# A nanobody against a bacterial carrier domain

## The starting design

The target was a bacterial carrier domain-containing protein, or possibly one domain of it, and the binder was a 117-residue nanobody.

Target sequence: MTTNDWTRAQLVECVLESVRQLLAVGADFNPQSDLVAAGLDSLAVTQLMLAIEERTGIWVDESRLTPDNLRSAETLAACVYEQLADG

Starting nanobody: QVQLVESGGGLVQAGGSLRLSCAASGITVSSVFVAWYRQDPGKQRALVARIGRLGRIRYDDSVKGRFTISRDNAKNTVHLQMNSLKPEDTAVYYCNAIDLDLRAEYWGQGTQVTVSS

The two are predicted to dock like this:
């Protein structure tokens, strides 16, 4: 799959899987769940971005990694999707 | 115990080449993200090149076309081939590894690269 083939829904699933592997969250964790409440810190952000890049080929510009964009798997996936659309 | 040992730095004239090596022990280089960073005095370390577990490579724009990162799994070593060197490439270069499974980050001690005009 090239970077141009990703849908928003596929990116949500990709991000959610990456979060589940990194933050050790339970099966009830969903795309709207708060990432900071689940343990996202600055170290985990770097590791999450590497996991996303590995699966998608997309490296999110640091300027897009705002607290609002990092709130949930859904908001982060939207951020990744928007960067894909712009590039 | 994880250890990253850089080698291959030194003094070289502008236009010349150097090959940096990062020999790893305690981890397998194909199971982690391995990167080269550079550090200028008073600045944070900046990414130069990274190779991921599946072979995906990313370069900083300033080195693209001049530097090549590669992995030698048999020797458990990652290299940075530095061609067409410029005085601006002068810096301390660090090997970095990130193990997502163990949630760990490792750094080497760095190797000086000096490019004279």
């Amino acid at each position: 799959m090239t970077t141009n083939d990703w849908t928003r829904a596929q990116l949500v699933e990709c991000v959610l899987e990456s979060v589940r592997q990194l933050l050790a969250v339970g099966a009830d964790f969903n795309p709207q769940s708060d990432l900071v409440a689940a343990g996202l810190d600055s170290l985990a952000v770097t590791q999450l971005m590497l996991a996303i890049e590995e699966r998608t080929g997309i490296w999110v510009d640091e300027s897009r990694l705002t607290p609002d964009n990092l709130r949930s798997a859904e908001t982060l996936a939207a951020c990744v999707y928007e960067q894909l659309a712009d590039g | 115990q994880v250890q990253l040992v850089e080698s291959g730095g030194g003094l070289v004239q502008a236009g010349g080449s150097l090959r940096l090596s990062c020999a790893a022990s305690g981890i397998t280089v194909s199971s982690v993200f391995v990167a080269w960073y550079r550090q200028d005095p008073g600045k944070q370390r900046a990414l130069v090149a990274r190779i991921g577990r599946l072979g995906r490579i990313r370069y900083d724009d300033s080195v693209k076309g001049r530097f090549t990162i590669s992995r030698d799994n048999a020797k458990n070593t990652v290299h940075l081939q530095m061609n067409s060197l410029k005085p601006e490439d002068t810096a301390v270069y660090y090997c970095n590894a990130i193990d997502l499974d163990l949630r760990a980050e490792y750094w080497g001690q760095g190797t000086q690269v000096t490019v004279s005009s």

All structures and outcomes here were computed rather than measured, and real binding may differ. Residues are numbered sequentially along each chain, not by an antibody scheme.

The nanobody sat on a largely helical surface. Its Phe33 (CDR1), Arg50 (CDR2) and Ile98 (CDR3) gathered around the target's Leu50. In CDR2, Arg53 and Arg58 formed salt bridges with the target's Glu54 and Glu53, respectively, and Arg58 also lay against Trp59. The binder's Phe33 and Leu54 touched Glu54, while its Arg56 met Glu53 and Gly57. In CDR3, Leu100 rested on the target's Gln47 and Ala51, and Arg103 hydrogen-bonded to the backbone of its Leu22.

Each candidate added one nanobody substitution to the best design so far.

## CDR3 near Leu22 and CDR2 at Glu54

Predicted affinity went up with Leu102Gly, which became the best design so far. Neither residue at this CDR3 position held a lasting contact with the target. Elsewhere, the binder's Ile98 and the backbone of its Asp99 reached the target's Gln47, and Arg103 reached Leu23. Glycine allows backbone shapes that leucine disfavors, so it may have let the loop settle closer.

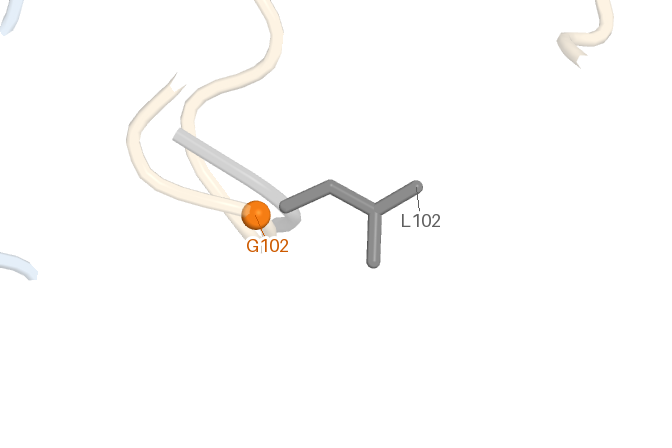
Leu102Gly is shown with no target residue near enough to draw, in the close-up colors of gray for the old side chain, orange for the new and blue for the target. Here and below, any dashes link polar atoms that lie close in one sampled model; the description keeps to bonds found in a majority of the models.

With Arg103Tyr, modelled engagement with the target likely faded. Tyrosine still touched the target's Leu22, but its hydrogen bond went to the backbone of Gln21 instead, and it missed Leu23. The binder's Asp99 also lost its bond to Gln47, suggesting that the change disturbed the rest of CDR3.

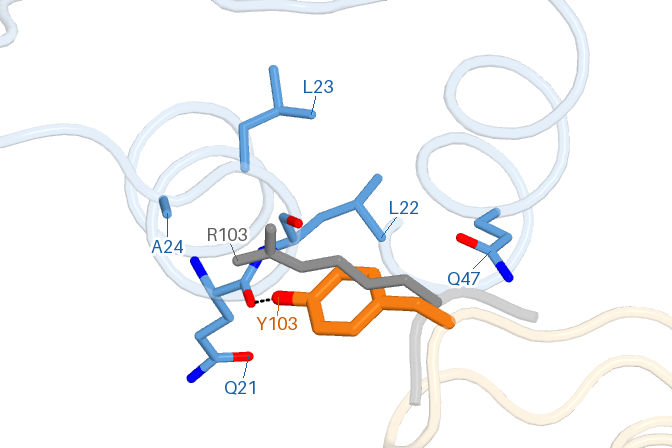
Arg103Tyr is shown with target residues Gln21, Leu22, Leu23, Ala24 and Gln47.

The Arg53Lys candidate was expected to bind far more weakly than the best design so far. Arg53 had been paired with the target's Glu54, and with lysine the complex could not be placed reliably. Lysine keeps the charge, but lacks the flat guanidinium group that can offer a carboxylate two hydrogen bonds.

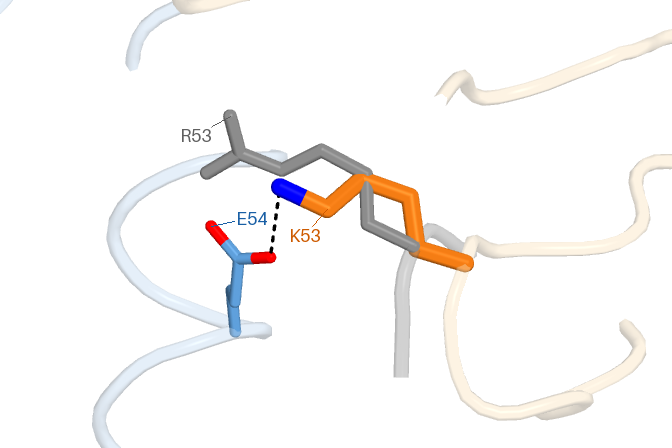
Arg53Lys is shown with the target's Glu54.

Arg103Ile was judged worse in predicted binding. Isoleucine only grazed the target's Leu22 and Gln47, and the binder's Leu100 also lost touch with Leu22. A short, branched hydrocarbon has neither arginine's reach nor a side-chain donor for the target's backbone.

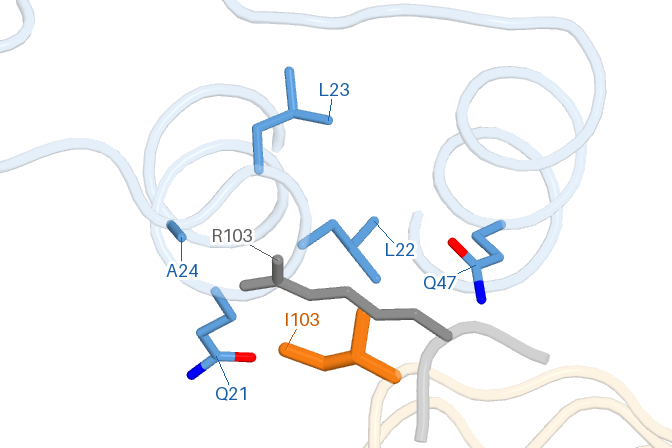
Arg103Ile is shown with target residues Gln21, Leu22, Leu23, Ala24 and Gln47.

## The Glu53 and Trp59 edge

Predicted affinity went down with Arg58Tyr. Arginine had both paired with the target's Glu53 and lain against Trp59, whereas tyrosine held on to neither. The binder's Arg56 took over the salt bridge, apparently without making up the loss, and Arg103 slipped off the target's Leu23.

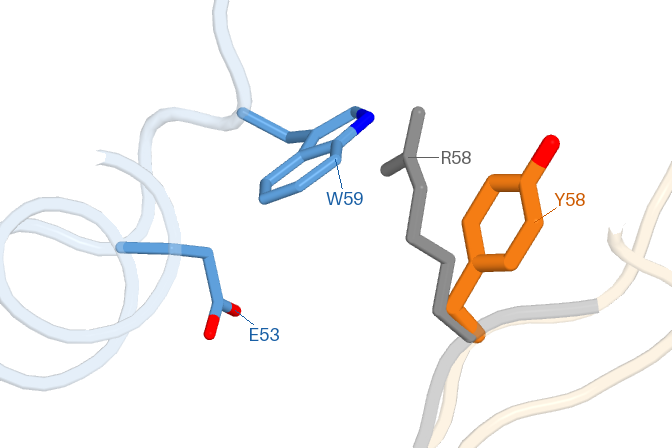
Arg58Tyr is shown with the target's Glu53 and Trp59.

Computed binding weakened with Arg58Trp as well. Tryptophan kept the contact with the target's Trp59, and Arg56 again paired with Glu53, but CDR3 lost contacts with Leu22 and Leu23. The two results suggested that arginine suited this spot because it could serve an acid and an aromatic ring at once.

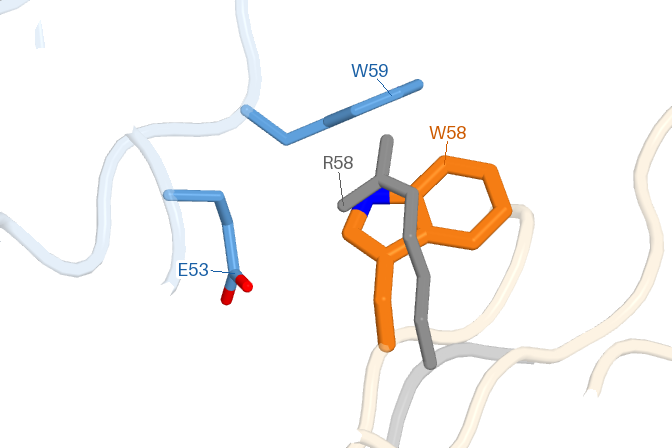
Arg58Trp is shown with the target's Glu53 and Trp59.

## CDR3 between Leu22 and Gln47

Arg103Gln was predicted to bind more weakly than the best design so far. Glutamine hydrogen-bonded to the target backbone at both Gln21 and Leu22, but missed Leu23. The binder's Ile98 and Asp99 let go of Gln47, and Leu100 of Leu22. An extra local bond evidently did not offset a looser loop.

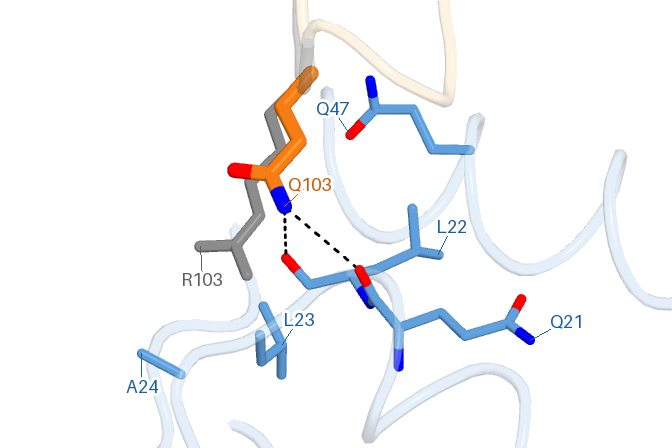
Arg103Gln is shown with target residues Gln21, Leu22, Leu23, Ala24 and Gln47.

Ala104Gly was judged better in predicted binding and was carried forward alongside Gly102. Alanine had brushed the target's Leu43 and Gln47, glycine brushed only Gln47, and the binder's Ile98 lost its Gln47 contact. These contacts did not explain the gain, though added backbone freedom may have helped.

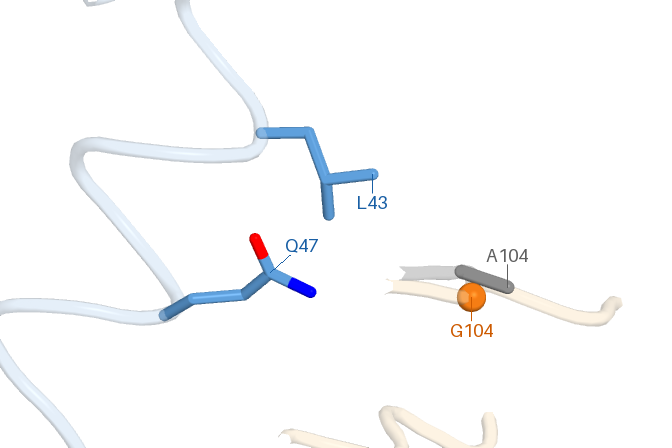
Ala104Gly is shown with the target's Leu43 and Gln47.

## Around Glu54 and Leu50

Predicted affinity fell sharply with Arg53His. Histidine, shorter and mostly uncharged at neutral pH, hardly reached the target's Glu54, and the salt bridge disappeared. The binder's Leu54 and Arg56 made new hydrogen bonds with that glutamate, but these seemed a poor replacement.

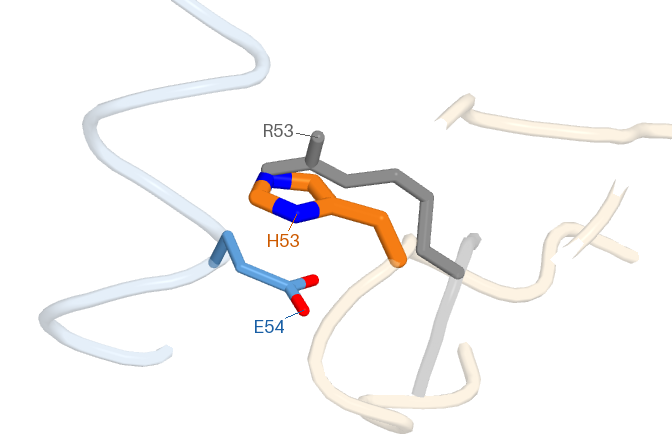
Arg53His is shown with the target's Glu54.

Modelled engagement faded a great deal with Phe33Leu. The CDR1 phenylalanine had covered the target's Leu50 and Glu54, and with leucine no dependable binding arrangement emerged. Since leucine is also hydrophobic, the ring's size and flat shape probably mattered.

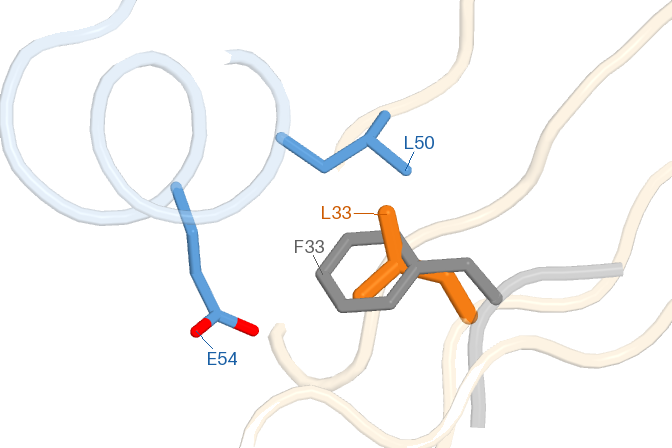
Phe33Leu is shown with the target's Leu50 and Glu54.

## CDR3 along Gln47

Asp99Tyr was expected to bind more strongly, and it joined the two glycines in the best design so far. Both residues bonded to the target's Gln47 through their backbone, so the effect appeared indirect. The binder's Ile98 regained its Gln47 contact, and the backbone of Asp101 added a hydrogen bond there. Tyrosine may have favored a better loop shape, or removing a negative charge may have helped against an acidic target.

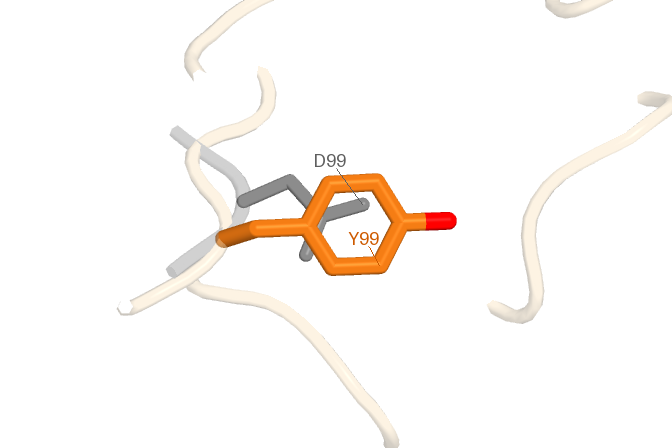
Asp99Tyr is shown with no target residue close enough to draw.

Gly104Tyr was judged far worse in predicted binding. Like glycine, the ring only skimmed the target's Leu43 and Gln47, but the loop's contacts shifted. The binder's Gly102 replaced Asp101 in bonding to Gln47, and Arg103 reached the target's Gly39 and formed a salt bridge with Asp41. The bulk probably forced CDR3 into a less favorable shape despite these new bonds.

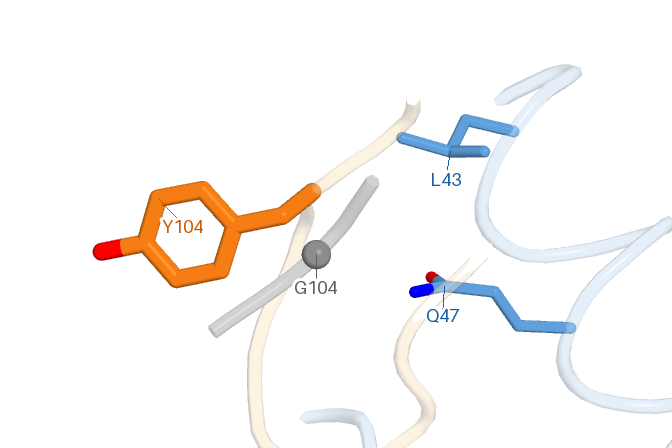
Gly104Tyr is shown with the target's Leu43 and Gln47.

## CDR2 over Leu50 and Glu54

Predicted affinity stayed about the same with Arg50Gln, which was not kept. Glutamine touched the target's Leu50 more lightly than arginine had, and the salt bridge to Glu53 passed from the binder's Arg58 to Arg56. A positive charge at position 50 therefore seemed dispensable.

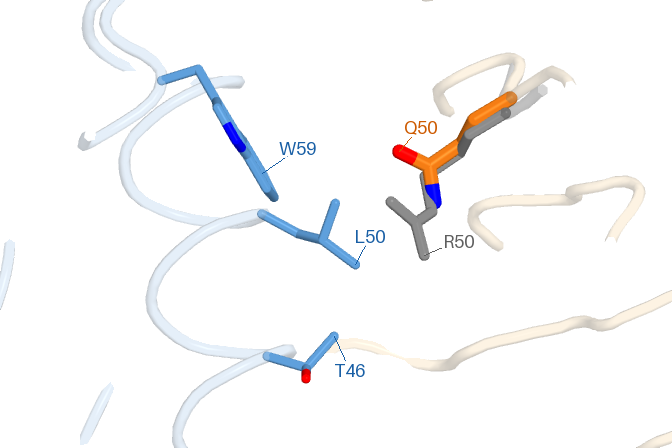
Arg50Gln is shown with the target's Thr46, Leu50 and Trp59.

Engagement was expected to remain steady with Leu54Arg, and leucine stayed in place. It had rested against the target's Glu54, which arginine only grazed. No new salt bridge formed, so placing a positive charge near an acid was not enough.

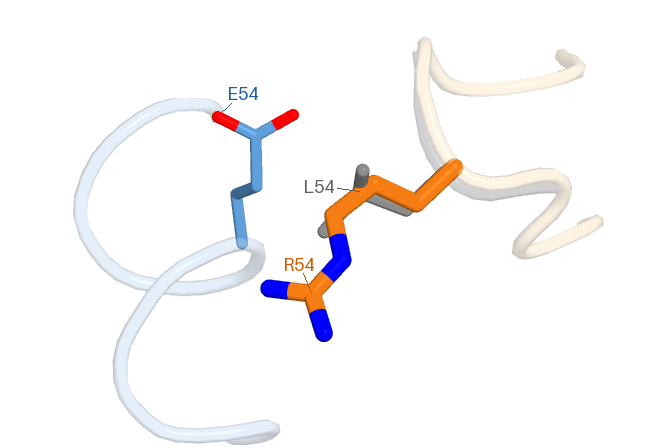
Leu54Arg is shown with the target's Glu54.

## The CDR3 tip near Gln21

Asp101Phe was predicted to bind far more weakly than the best design so far. Phenylalanine lay against the target's Gln21 and Leu22, but the backbone hydrogen bond from position 101 to Gln47 was gone. Accommodating the ring may have drawn the loop away from that bond.

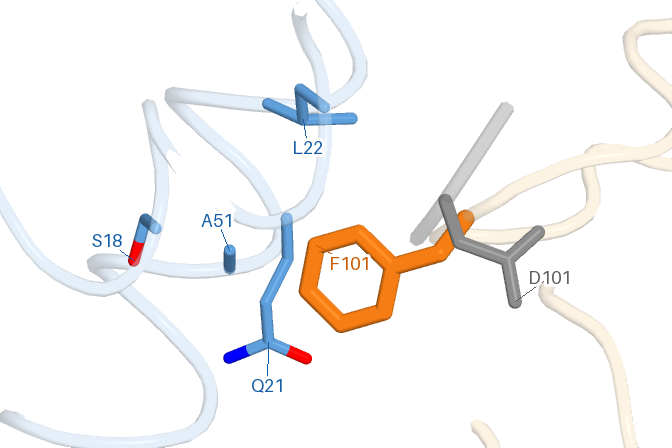
Asp101Phe is shown with the target's Ser18, Gln21, Leu22 and Ala51.

Gly102Lys was judged worse in predicted binding. By this stage Gly102 made a backbone-to-backbone hydrogen bond with the target's Gln21. The lysine backbone bonded to Gln47 instead, Asp101 lost its bond there, and Arg103 paired with the target's Asp41. As with the original leucine, a side chain here seemed to hinder the loop's fit.

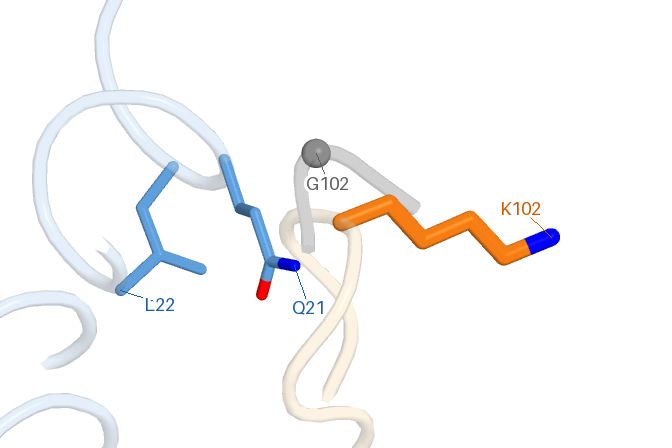
Gly102Lys is shown with the target's Gln21 and Leu22.

## CDR2 side chains facing Leu50 and Glu54

Predicted affinity dropped steeply with Arg50Asn. Arginine had lain against the target's Leu50, and asparagine left the nanobody's placement uncertain. Since glutamine, one carbon longer, had been tolerated, the position may have needed a minimum reach.

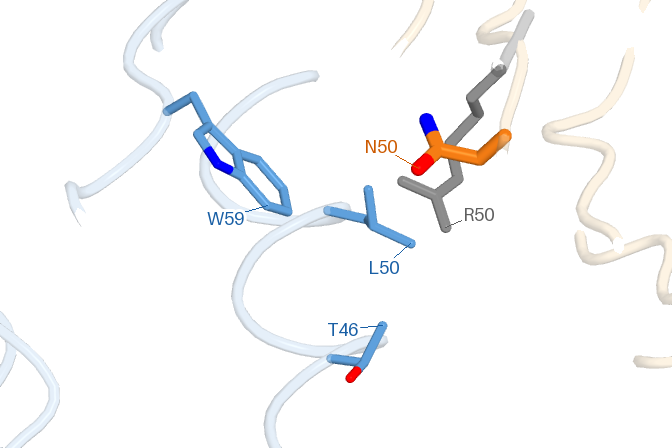
Arg50Asn is shown with the target's Thr46, Leu50 and Trp59.

Modelled engagement faded when Arg53Lys was tried again, now with Gly104 and Tyr99 present. This time lysine kept the salt bridge to the target's Glu54, and the predicted loss was plain rather than large. Arginine's advantage thus appeared to lie in its geometry as well as its charge.

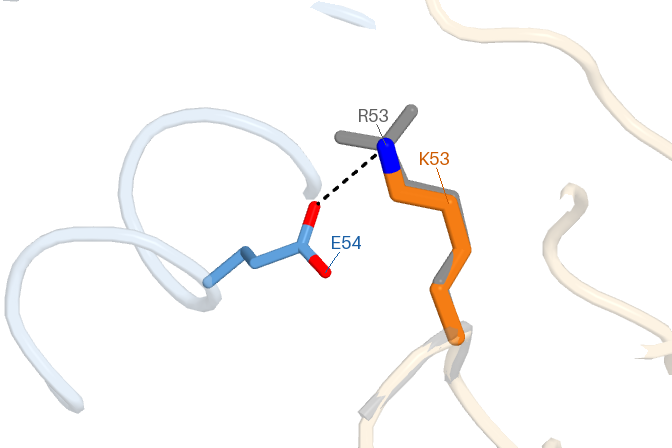
Arg53Lys is shown with the target's Glu54.

## The final design

The best design overall carried Asp99Tyr+Leu102Gly+Ala104Gly, all in CDR3. It had a confidently modelled interface and was predicted to bind far better than the starting nanobody.

Final nanobody: QVQLVESGGGLVQAGGSLRLSCAASGITVSSVFVAWYRQDPGKQRALVARIGRLGRIRYDDSVKGRFTISRDNAKNTVHLQMNSLKPEDTAVYYCNAIYLDGRGEYWGQGTQVTVSS

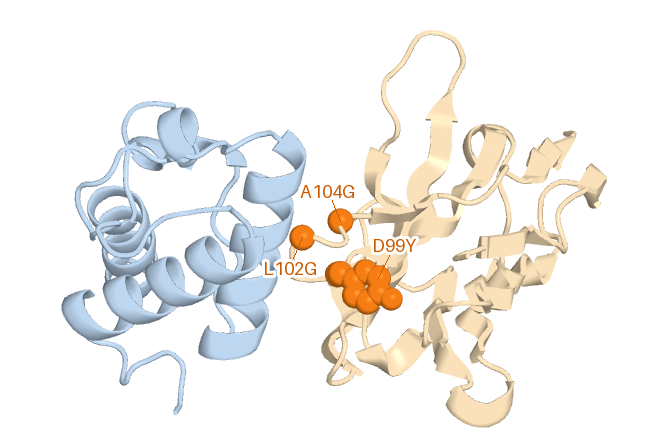
The whole final complex is shown with the target in pale blue, the binder in pale orange and the side chains that differ from the start as orange spheres.

## What the target wants from a binder

Around the target's Leu50, Glu53, Glu54 and Trp59, the predictions favored the original binder residues: an aromatic ring at 33, arginine at 53 for Glu54, and arginine at 58 for both Glu53 and Trp59. Position 50 seemed to need length more than charge, and position 54 accepted leucine or arginine.

In CDR3, they favored a loop that brought its backbone to the target, with Tyr99 and Asp101 bonding to Gln47 and Gly102 to Gln21. The hydrophobic Ile98 and Leu100 covered Gln47 and Leu50, and Glu105 touched Leu43. Glycine was preferred at 102 and 104. Arginine outdid every alternative tried at 103, although it was not among the final design's main contacts.

The predictions argued against larger side chains at 102 and 104, phenylalanine at 101, leucine at 33, asparagine at 50, lysine or histidine at 53, and aromatic replacements at 58. New salt bridges or hydrogen bonds did not bring better predicted binding when they came at the expense of CDR3's hold on Gln47.